# Designing a minibinder against MutT

The target is the DNA mismatch repair protein MutT from Bacillales: MLKYTLCFIRKGSKLLLLNRTKSPNMGLWNGVGGKIEENETPIEGILREAWEETGIALDTVIHAGNVTWKSDQANSGMYLFLADLPEGVETQTPLSTREGILEWKEIDWILHPDNKGIVDNIPIYLAKILNGQIDLEYKFTYKEDIMVRYEIVKLDNQKDLVKI

The starting design is an 80-residue minibinder: MPPTIYVKKAFKSAEEAKEYVERIAKKRNKSVEEAIKKLEEAAKKGLEVVAFPLYDNEKEKLLKVMIYVDGKRYRFVNED

Co-folded model of the target and the binder:
């Protein structure tokens, strides 16, 4: 069971990103999400986190893969999700929230090879999941907070995603 | 292995969410009745609500309704 969720909410050529005010990844743009609570499935967790962080009540969520990492301090991971902005929902950005700054960012900006403003593992998986490769797990190895290697494998069945 | 989509429609109105739950619940178990009561209370008090009916598209079946009332979570299971 992975501990975290992450979701990229899409509107056309843009994704909704959050620049968080707290660690980890403070000052970097990432998707919305967070830790899965006790008695909460991954789907329930991302629905809750998206609503709490953005005020958006998602109505479609796709499991798009998993990210796992190991470091000197801990091993962990997150379920990746994609969602479309629900029809008729308006979210004016930039928006200051308790969690940080929300902003719609162009996918081309996010994936620009010189972009230093996003979480470092995003360039490894995002283009693949946006292109429909949603059956992969991305395994990262970090030493002293530096990515030293990664491996991409086929996603095993995650039966916890189907639990209600 | 295709992903399963669990959410079909979200509601921000307590009245609309209540009407939806009443209409699509095939069984009226304790969980469904508790969800309806919470939605009725929220409507009377004018409290902020968001409700997520979690629907299994493959089985064409309502599985659960997650309801947040004034930032507090309530979870109700639609049993077979």
């Amino acid at each position: 069971m992975l501990k975290y969720t992450l979701c990229f909410i899409r509107k056309g050529s843009k994704l909704l990103l959050l620049n968080r005010t707290k660690s980890p990844n403070m000052g970097l743009w990432n998707g919305v999400g967070g830790k899965i609570e006790e008695n909460e499935t991954p789907i329930e967790g991302i629905l809750r986190e998206a609503w709490e962080e953005t005020g958006i009540a998602l109505d479609t969520v796709i499991h798009a893969g998993n990210v796992t990492w190991k470091s000197d301090q801990a091993n962990s991971g997150m379920y990746l999700f994609l969602a479309d902005l629900p029809e008729g929902v308006e979210t004016q950005t930039p928006l200051s929230t308790r969690e940080g700054i929300l902003e719609w960012k162009e996918i081309d900006w996010i994936l620009h090879p010189d972009n230093k403003g996003i979480v470092d593992n995003i360039p490894i998986y995002l283009a693949k999941i946006l292109n429909g490769q949603i059956d992969l797990e991305y395994k990262f190895t970090y030493k002293e907070d530096i990515m030293v290697r990664y491996e991409i494998v086929k996603l095993d069945n995650q039966k916890d995603l189907v639990k209600i | 292995m295709p992903p399963t989509i669990y959410v079909k429609k979200a509601f921000k109105s307590a009245e609309e969410a209540k009407e939806y739950v009443e209409r699509i619940a095939k069984k009226r178990n304790k969980s469904v009745e508790e969800a309806i009561k919470k939605l009725e209370e929220a409507a009377k008090k004018g409290l902020e609500v968001v409700a997520f009916p979690l629907y299994d598209n493959e089985k064409e079946k309502l599985l659960k309704v997650m309801i947040y009332v004034d930032g507090k979570r309530y979870r109700f299971v639609n049993e077979d």

The site centers on a target helix bearing hydrophobic I43, L47 and W51 and charged E44, R48 and E52. Around it lie loops containing E37 to T41, A57 to V61, and the tail from Q158 to I164. The starting binder meets this surface with its four strands.

All structures here are models, so every effect on binding is a prediction and not a measurement. Each variant is built from, and compared with, the best design so far.

## 1. A10F

Problem: What happens when A10F puts an aromatic ring on the binder's first strand?

Solution: The substitution is computed to be unfavorable and is dropped. A10 rests against target A57, whereas the variant cannot be placed reliably on the target. This close fit between small side chains probably leaves no room for a ring.

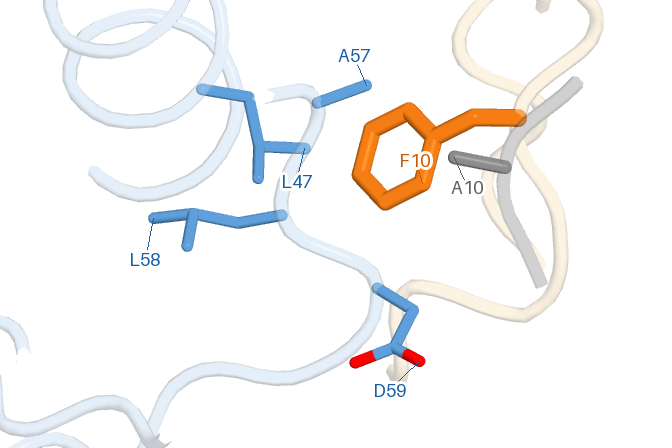
A10F near target L47, A57 and D59, with the old side chain gray, the new one orange and target residues blue. The close-ups each come from a single predicted structure, whose polar contacts are dashed; a bond that most other predictions lack is treated as absent in the text.

## 2. V7Y

Problem: How does V7Y, on the same strand, fare?

Solution: It is computed to be unfavorable and is set aside. Binder V7 lies against target L47 and D59. With tyrosine the binding geometry becomes uncertain, perhaps because the longer side chain crowds that space.

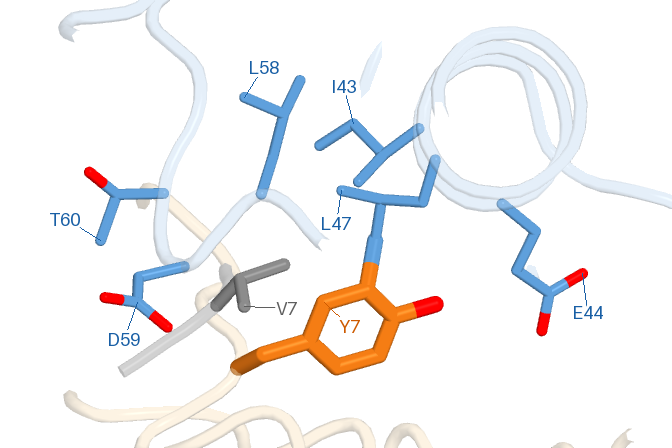
V7Y with target I43, E44, L47 and D59.

## 3. K8I, K64S and M66L

Problem: What follows from K8I on strand 1, with K64S and M66L on strand 3?

Solution: The combination is computed to be favorable and becomes the best design so far. Binder K8 only grazes target D59, but I8 nestles against L47, D59, T60 and V61 and forms a backbone hydrogen bond with D59. S64 hydrogen-bonds to target E44, replacing the lysine's salt bridge there and giving up its contact with I164. L66 only brushes E44, which methionine lay against.

The binder also shifts. Its T4 and Y6 gain backbone hydrogen bonds to target H63 and V61, and its L54 reaches I43, while V7 loses its packing and Y68 leaves target R48. Burying isoleucine beside L47 plausibly helps, though no substitution is tested alone.

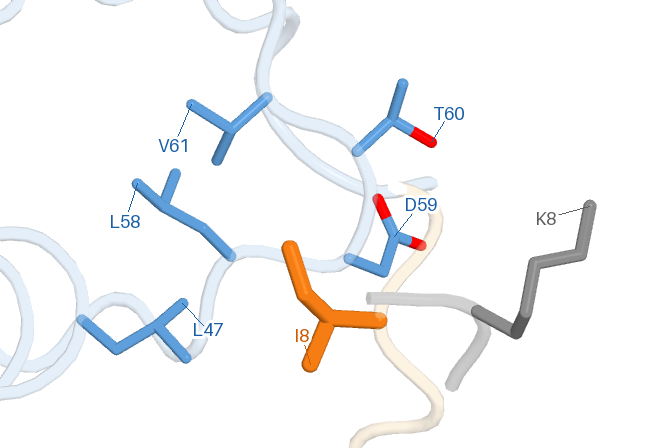
K8I with target L47, D59, T60 and V61.

## 4. S64I and R75S

Problem: How do S64I on strand 3 and R75S on strand 4 perform together?

Solution: The pair is computed to be strongly unfavorable and is discarded. Binder S64 hydrogen-bonds to target E44, while R75 lies along E44, forms a salt bridge with it and hydrogen-bonds to the N39 backbone. The variant has no dependable docking. Stripping E44 of these polar partners is a likely cause.

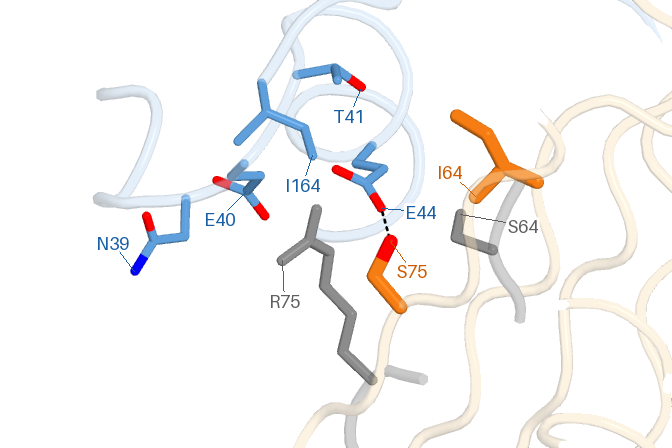
R75S and S64I with target N39, E40 and E44.

## 5. R75L

Problem: What does R75L do by itself?

Solution: Leucine is computed to be strongly unfavorable, so arginine stays. The model no longer settles on a binding mode. Leucine could offer nonpolar contact, but neither a charge for target E44 nor a hydrogen bond for the N39 backbone.

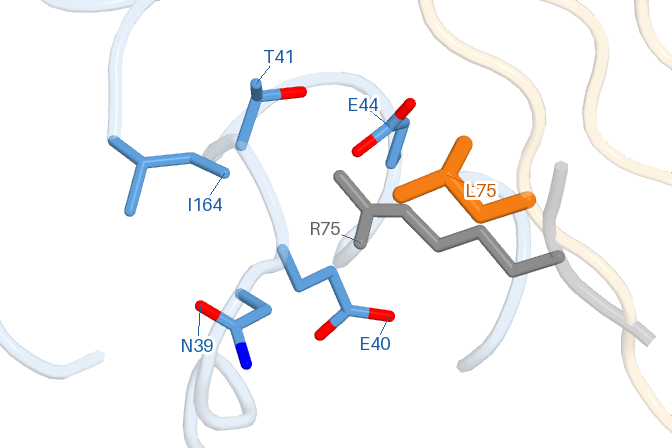
R75L with target N39, E40 and E44.

## 6. Y6R, V7I and V50P

Problem: What is the effect of Y6R in the N-terminal loop, V7I on strand 1 and V50P on strand 2?

Solution: This variant is computed to be highly unfavorable and is dropped. Binder Y6 lies against target I43, L161 and V162, V7 skims D59, and V50 touches W51. Afterward, no trustworthy complex emerges. Arginine may suit the hydrophobic patch poorly, and proline may disrupt the strand, but their effects cannot be separated.

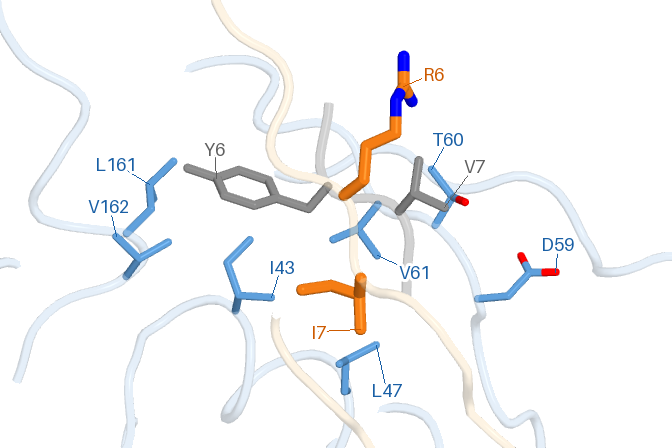
Y6R and V7I with target I43, D59, L161 and V162.

## 7. R75N

Problem: How does a polar, uncharged side chain fare in R75N?

Solution: Asparagine is computed to be strongly unfavorable and is not kept. The binder's placement is again uncertain. Taken with the leucine and serine variants, this suggests that target E44 and N39 call for arginine's reach and positive charge.

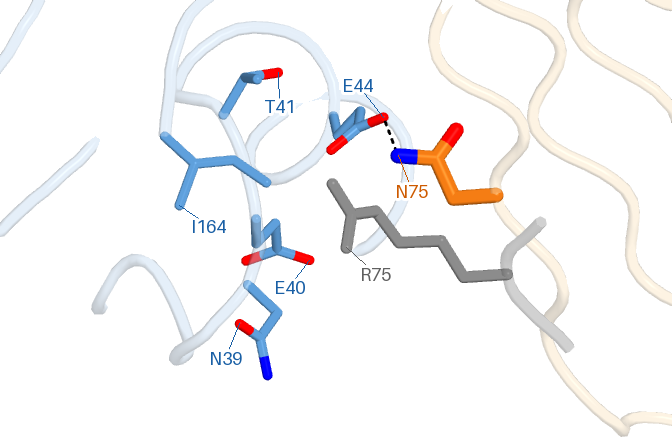
R75N with target N39, E40 and E44.

## 8. D56F and R73W

Problem: What comes of D56F on strand 2 and R73W on strand 4?

Solution: Together they are computed to be unfavorable and are dropped. Binder D56 sits near the like charge of target D160. R73 likewise lies against target R48, but forms salt bridges with E37 and E52. The variant lacks a reliable fit, so losing those bridges may outweigh any relief from repulsion.

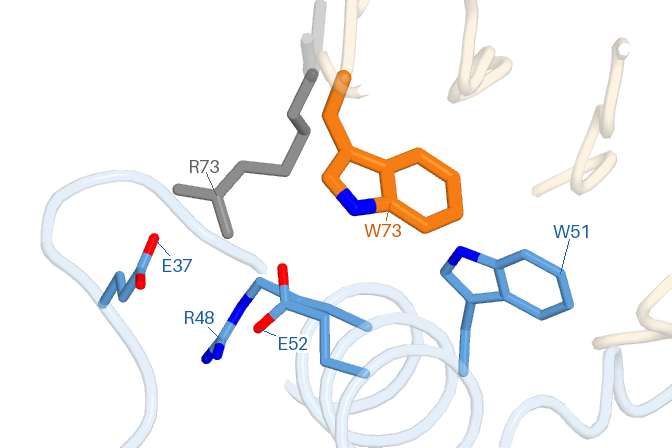
R73W with target E37, R48 and E52, the variant laid onto the earlier design's pose.

## 9. T4G and Y6P

Problem: How does the binder respond to T4G and Y6P in its N-terminal loop?

Solution: The pair is computed to be strongly favorable and is carried forward. Binder T4 hydrogen-bonds to target Q158 and the H63 backbone, whereas G4 merely grazes L161. P6 keeps the tyrosine's contacts with target I43 and V162, but loses L161 and, having no amide hydrogen, the backbone bond to V61.

The binder moves, bringing its L66 against target E44 and L47. Its P3 and I5 leave target I134 and I62, and I8 loses its backbone bond to D59. The reshaped loop may let the sheet sit better, but the contacts alone do not explain so large a gain.

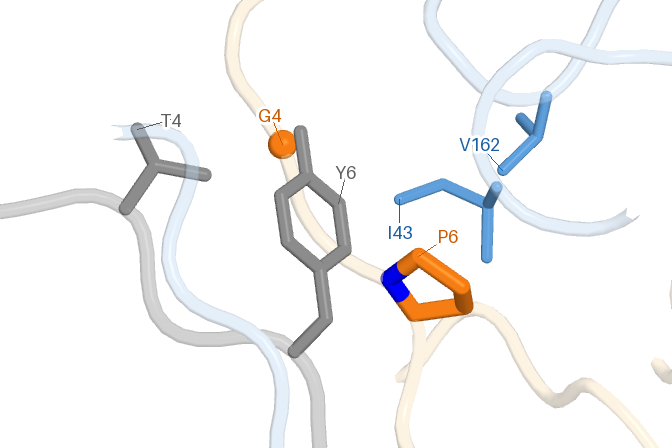
Y6P and T4G with target I43 and V162, the old binder laid onto the new pose.

## 10. K12Y

Problem: What does K12Y do in the loop after strand 1?

Solution: It is computed to be neutral, and lysine stays. Binder K12 has no lasting partner, while Y12 meets target W51. Binder F52 also gains W51, and I8 and L54 gain target I43, but L66 loses E44 and L47. These changes may cancel.

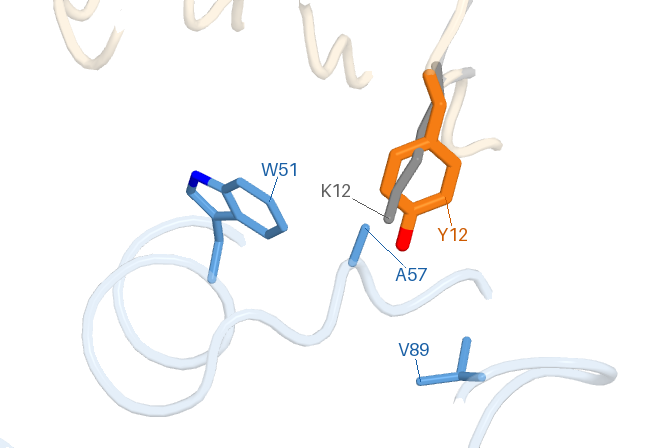
K12Y with target W51, A57 and V89.

## 11. M1L, I5M and N29D

Problem: How do the loop substitutions M1L, I5M and N29D fare?

Solution: The set is computed to be unfavorable and is discarded. Binder M5 lies against target I43, I62 and H63, where I5 made only glancing contacts. L1 loses a faint touch on target K159, and position 29 stays off the interface. Binder I8 and L54 gain target I43, while L66 loses L47. These contacts do not clearly explain the decline.

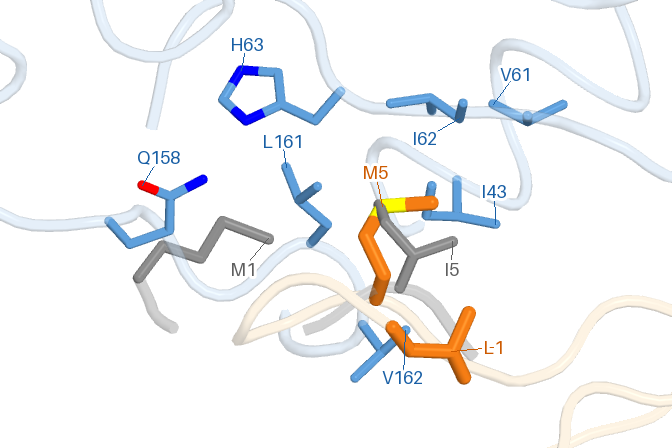
I5M and M1L with target I43, I62 and H63.

## 12. P3I and R73Y

Problem: What results from P3I near the N-terminus and R73Y on strand 4?

Solution: This pairing is computed to be unfavorable and is not kept. Binder position 3 trades target Q158 for L161. Y73 still lies against target R48 and hydrogen-bonds to E40, and binder Y68 gains E52. However, the salt bridges to E37 and E52 disappear, a plausible cost shared with the R73W variant.

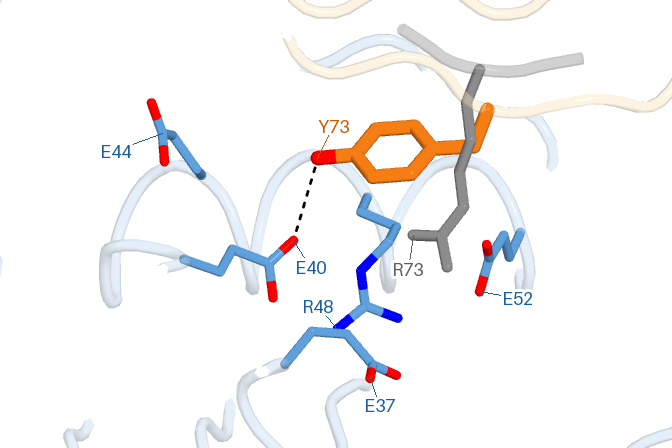
R73Y with target E37, E40, R48 and E52.

## 13. I8L and L66H

Problem: What happens with I8L on strand 1 and L66H on strand 3?

Solution: The variant is computed to be strongly unfavorable and is dropped. Binder I8 fits against target L47, D59 and V61, and L66 against E44 and L47. With both replaced, the docking becomes unreliable. Leucine's different branching or histidine's polarity could spoil the fit around L47.

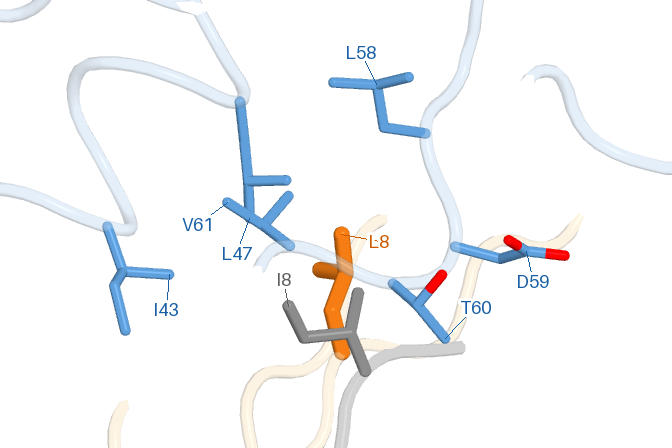
I8L with target L47, D59 and V61.

## 14. P53V

Problem: What is the effect of P53V on strand 2?

Solution: Valine is computed to be favorable, giving a new best design so far. Neither side chain consistently touches the target, and binder L54 loses target E44, so the contacts do not explain the gain. Valine suits strands better than proline and may steady the sheet.

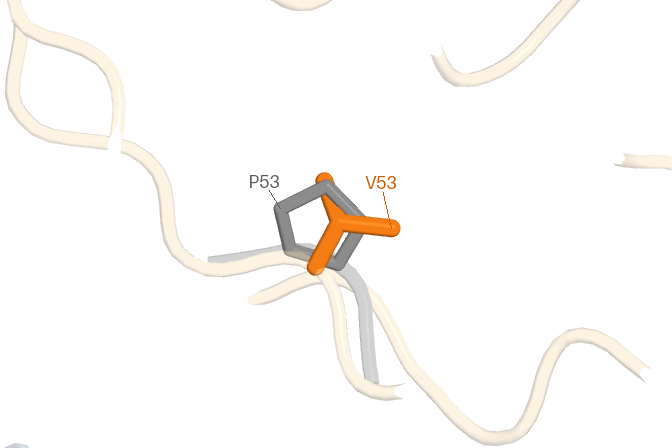
P53V, with no target residue close enough to be drawn.

## 15. V7S and E33L

Problem: How do V7S on strand 1 and E33L on helix 2 affect the design?

Solution: They are computed to be neutral and are not adopted. Neither binder position now holds a contact with the target, before or after substitution, which fits the lack of change.

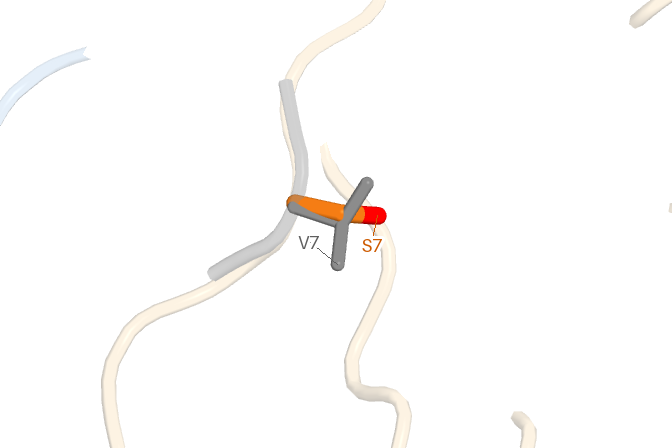
V7S, with no target residue close enough to be drawn.

## 16. P6S and L54Y

Problem: What follows from P6S in the N-terminal loop and L54Y on strand 2?

Solution: The pair is computed to be highly unfavorable and is discarded. Binder P6 rests on target I43, and L54 on L47. The variant finds no convincing placement. Serine may loosen the loop, or tyrosine may crowd the target helix.

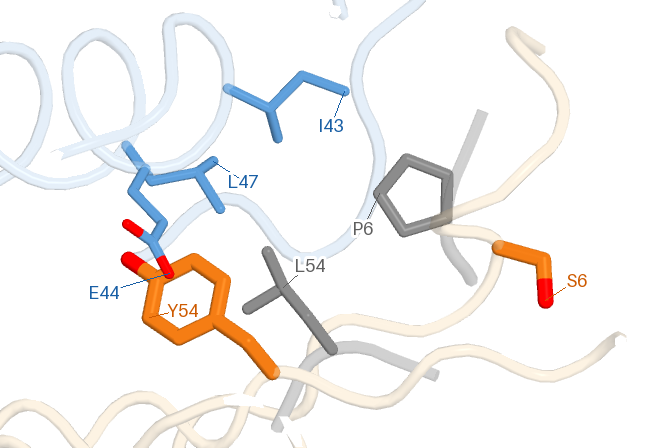
L54Y and P6S with target I43, E44 and L47.

## 17. L66M

Problem: What happens when L66M restores the starting residue on strand 3?

Solution: The reversal is computed to be neutral, so leucine remains. Binder M66 keeps leucine's contact with target E44 and adds R48, while binder Y68 loses R48. Either nonpolar side chain appears to serve.

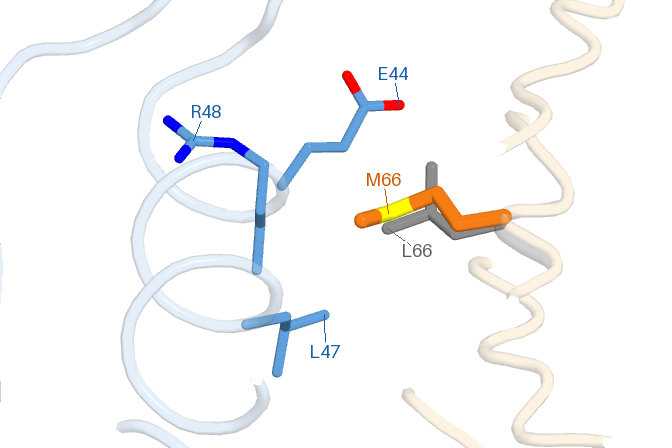
L66M with target E44, L47 and R48.

## 18. P3A and Y68W

Problem: How do P3A near the N-terminus and Y68W on strand 3 fare?

Solution: This combination is computed to be favorable and is kept. Binder position 3 has no persistent contact either way. W68 retains tyrosine's contacts with target R48 and W51 and adds a hydrogen bond to E52. Binder K12 also reaches target W51, and L63 reaches V162. The indole's broad face and hydrogen-bond donor plausibly help, though P3A may contribute.

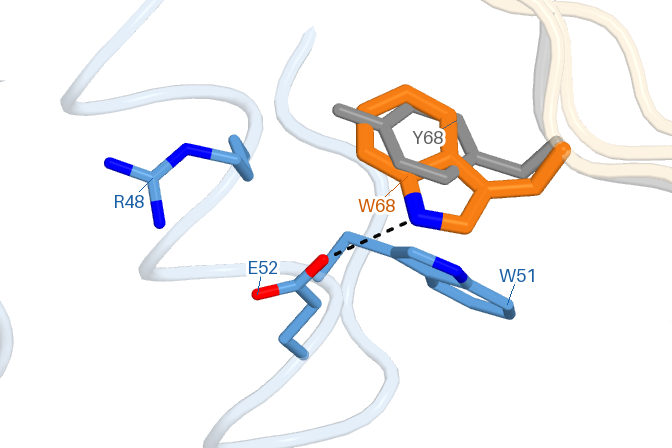
Y68W with target R48, W51 and E52.

## The final design

The best design overall carries P3A, T4G, Y6P, K8I, P53V, K64S, M66L and Y68W. It is computed to be far more favorable than the start, with a confidently modeled interface.

Its sequence is: MPAGIPVIKAFKSAEEAKEYVERIAKKRNKSVEEAIKKLEEAAKKGLEVVAFVLYDNEKEKLLSVLIWVDGKRYRFVNED

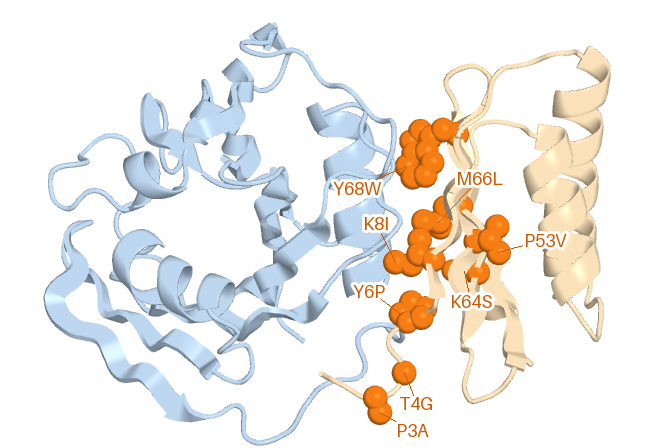
The final complex, with the target pale blue, the binder pale orange and side chains that differ from the start as orange spheres.

## What this target wants from a binder

The predictions favor nonpolar cover for the target's hydrophobic surface. Binder I8, F52 and L54 surround target L47, while P6 meets I43 and V162, and small A10 fits against A57. Binder V50, F52, W68 and K12 gather around target W51.

They also favor polar partners for the acidic residues. The clearest case is binder R75, which engages target E44 and N39. Binder S64 hydrogen-bonds to E44, W68 to E52, and R73 bridges E37 and E52. Leucine or methionine suits binder position 66, and valine is preferred to proline at 53.

The models argue against replacing R75 or putting a bulky ring at binder position 10, or at 7 in the starting pose. Aromatics at 73, tyrosine at 54, histidine at 66 and proline at 50 also warrant caution, though each is tested only alongside other substitutions.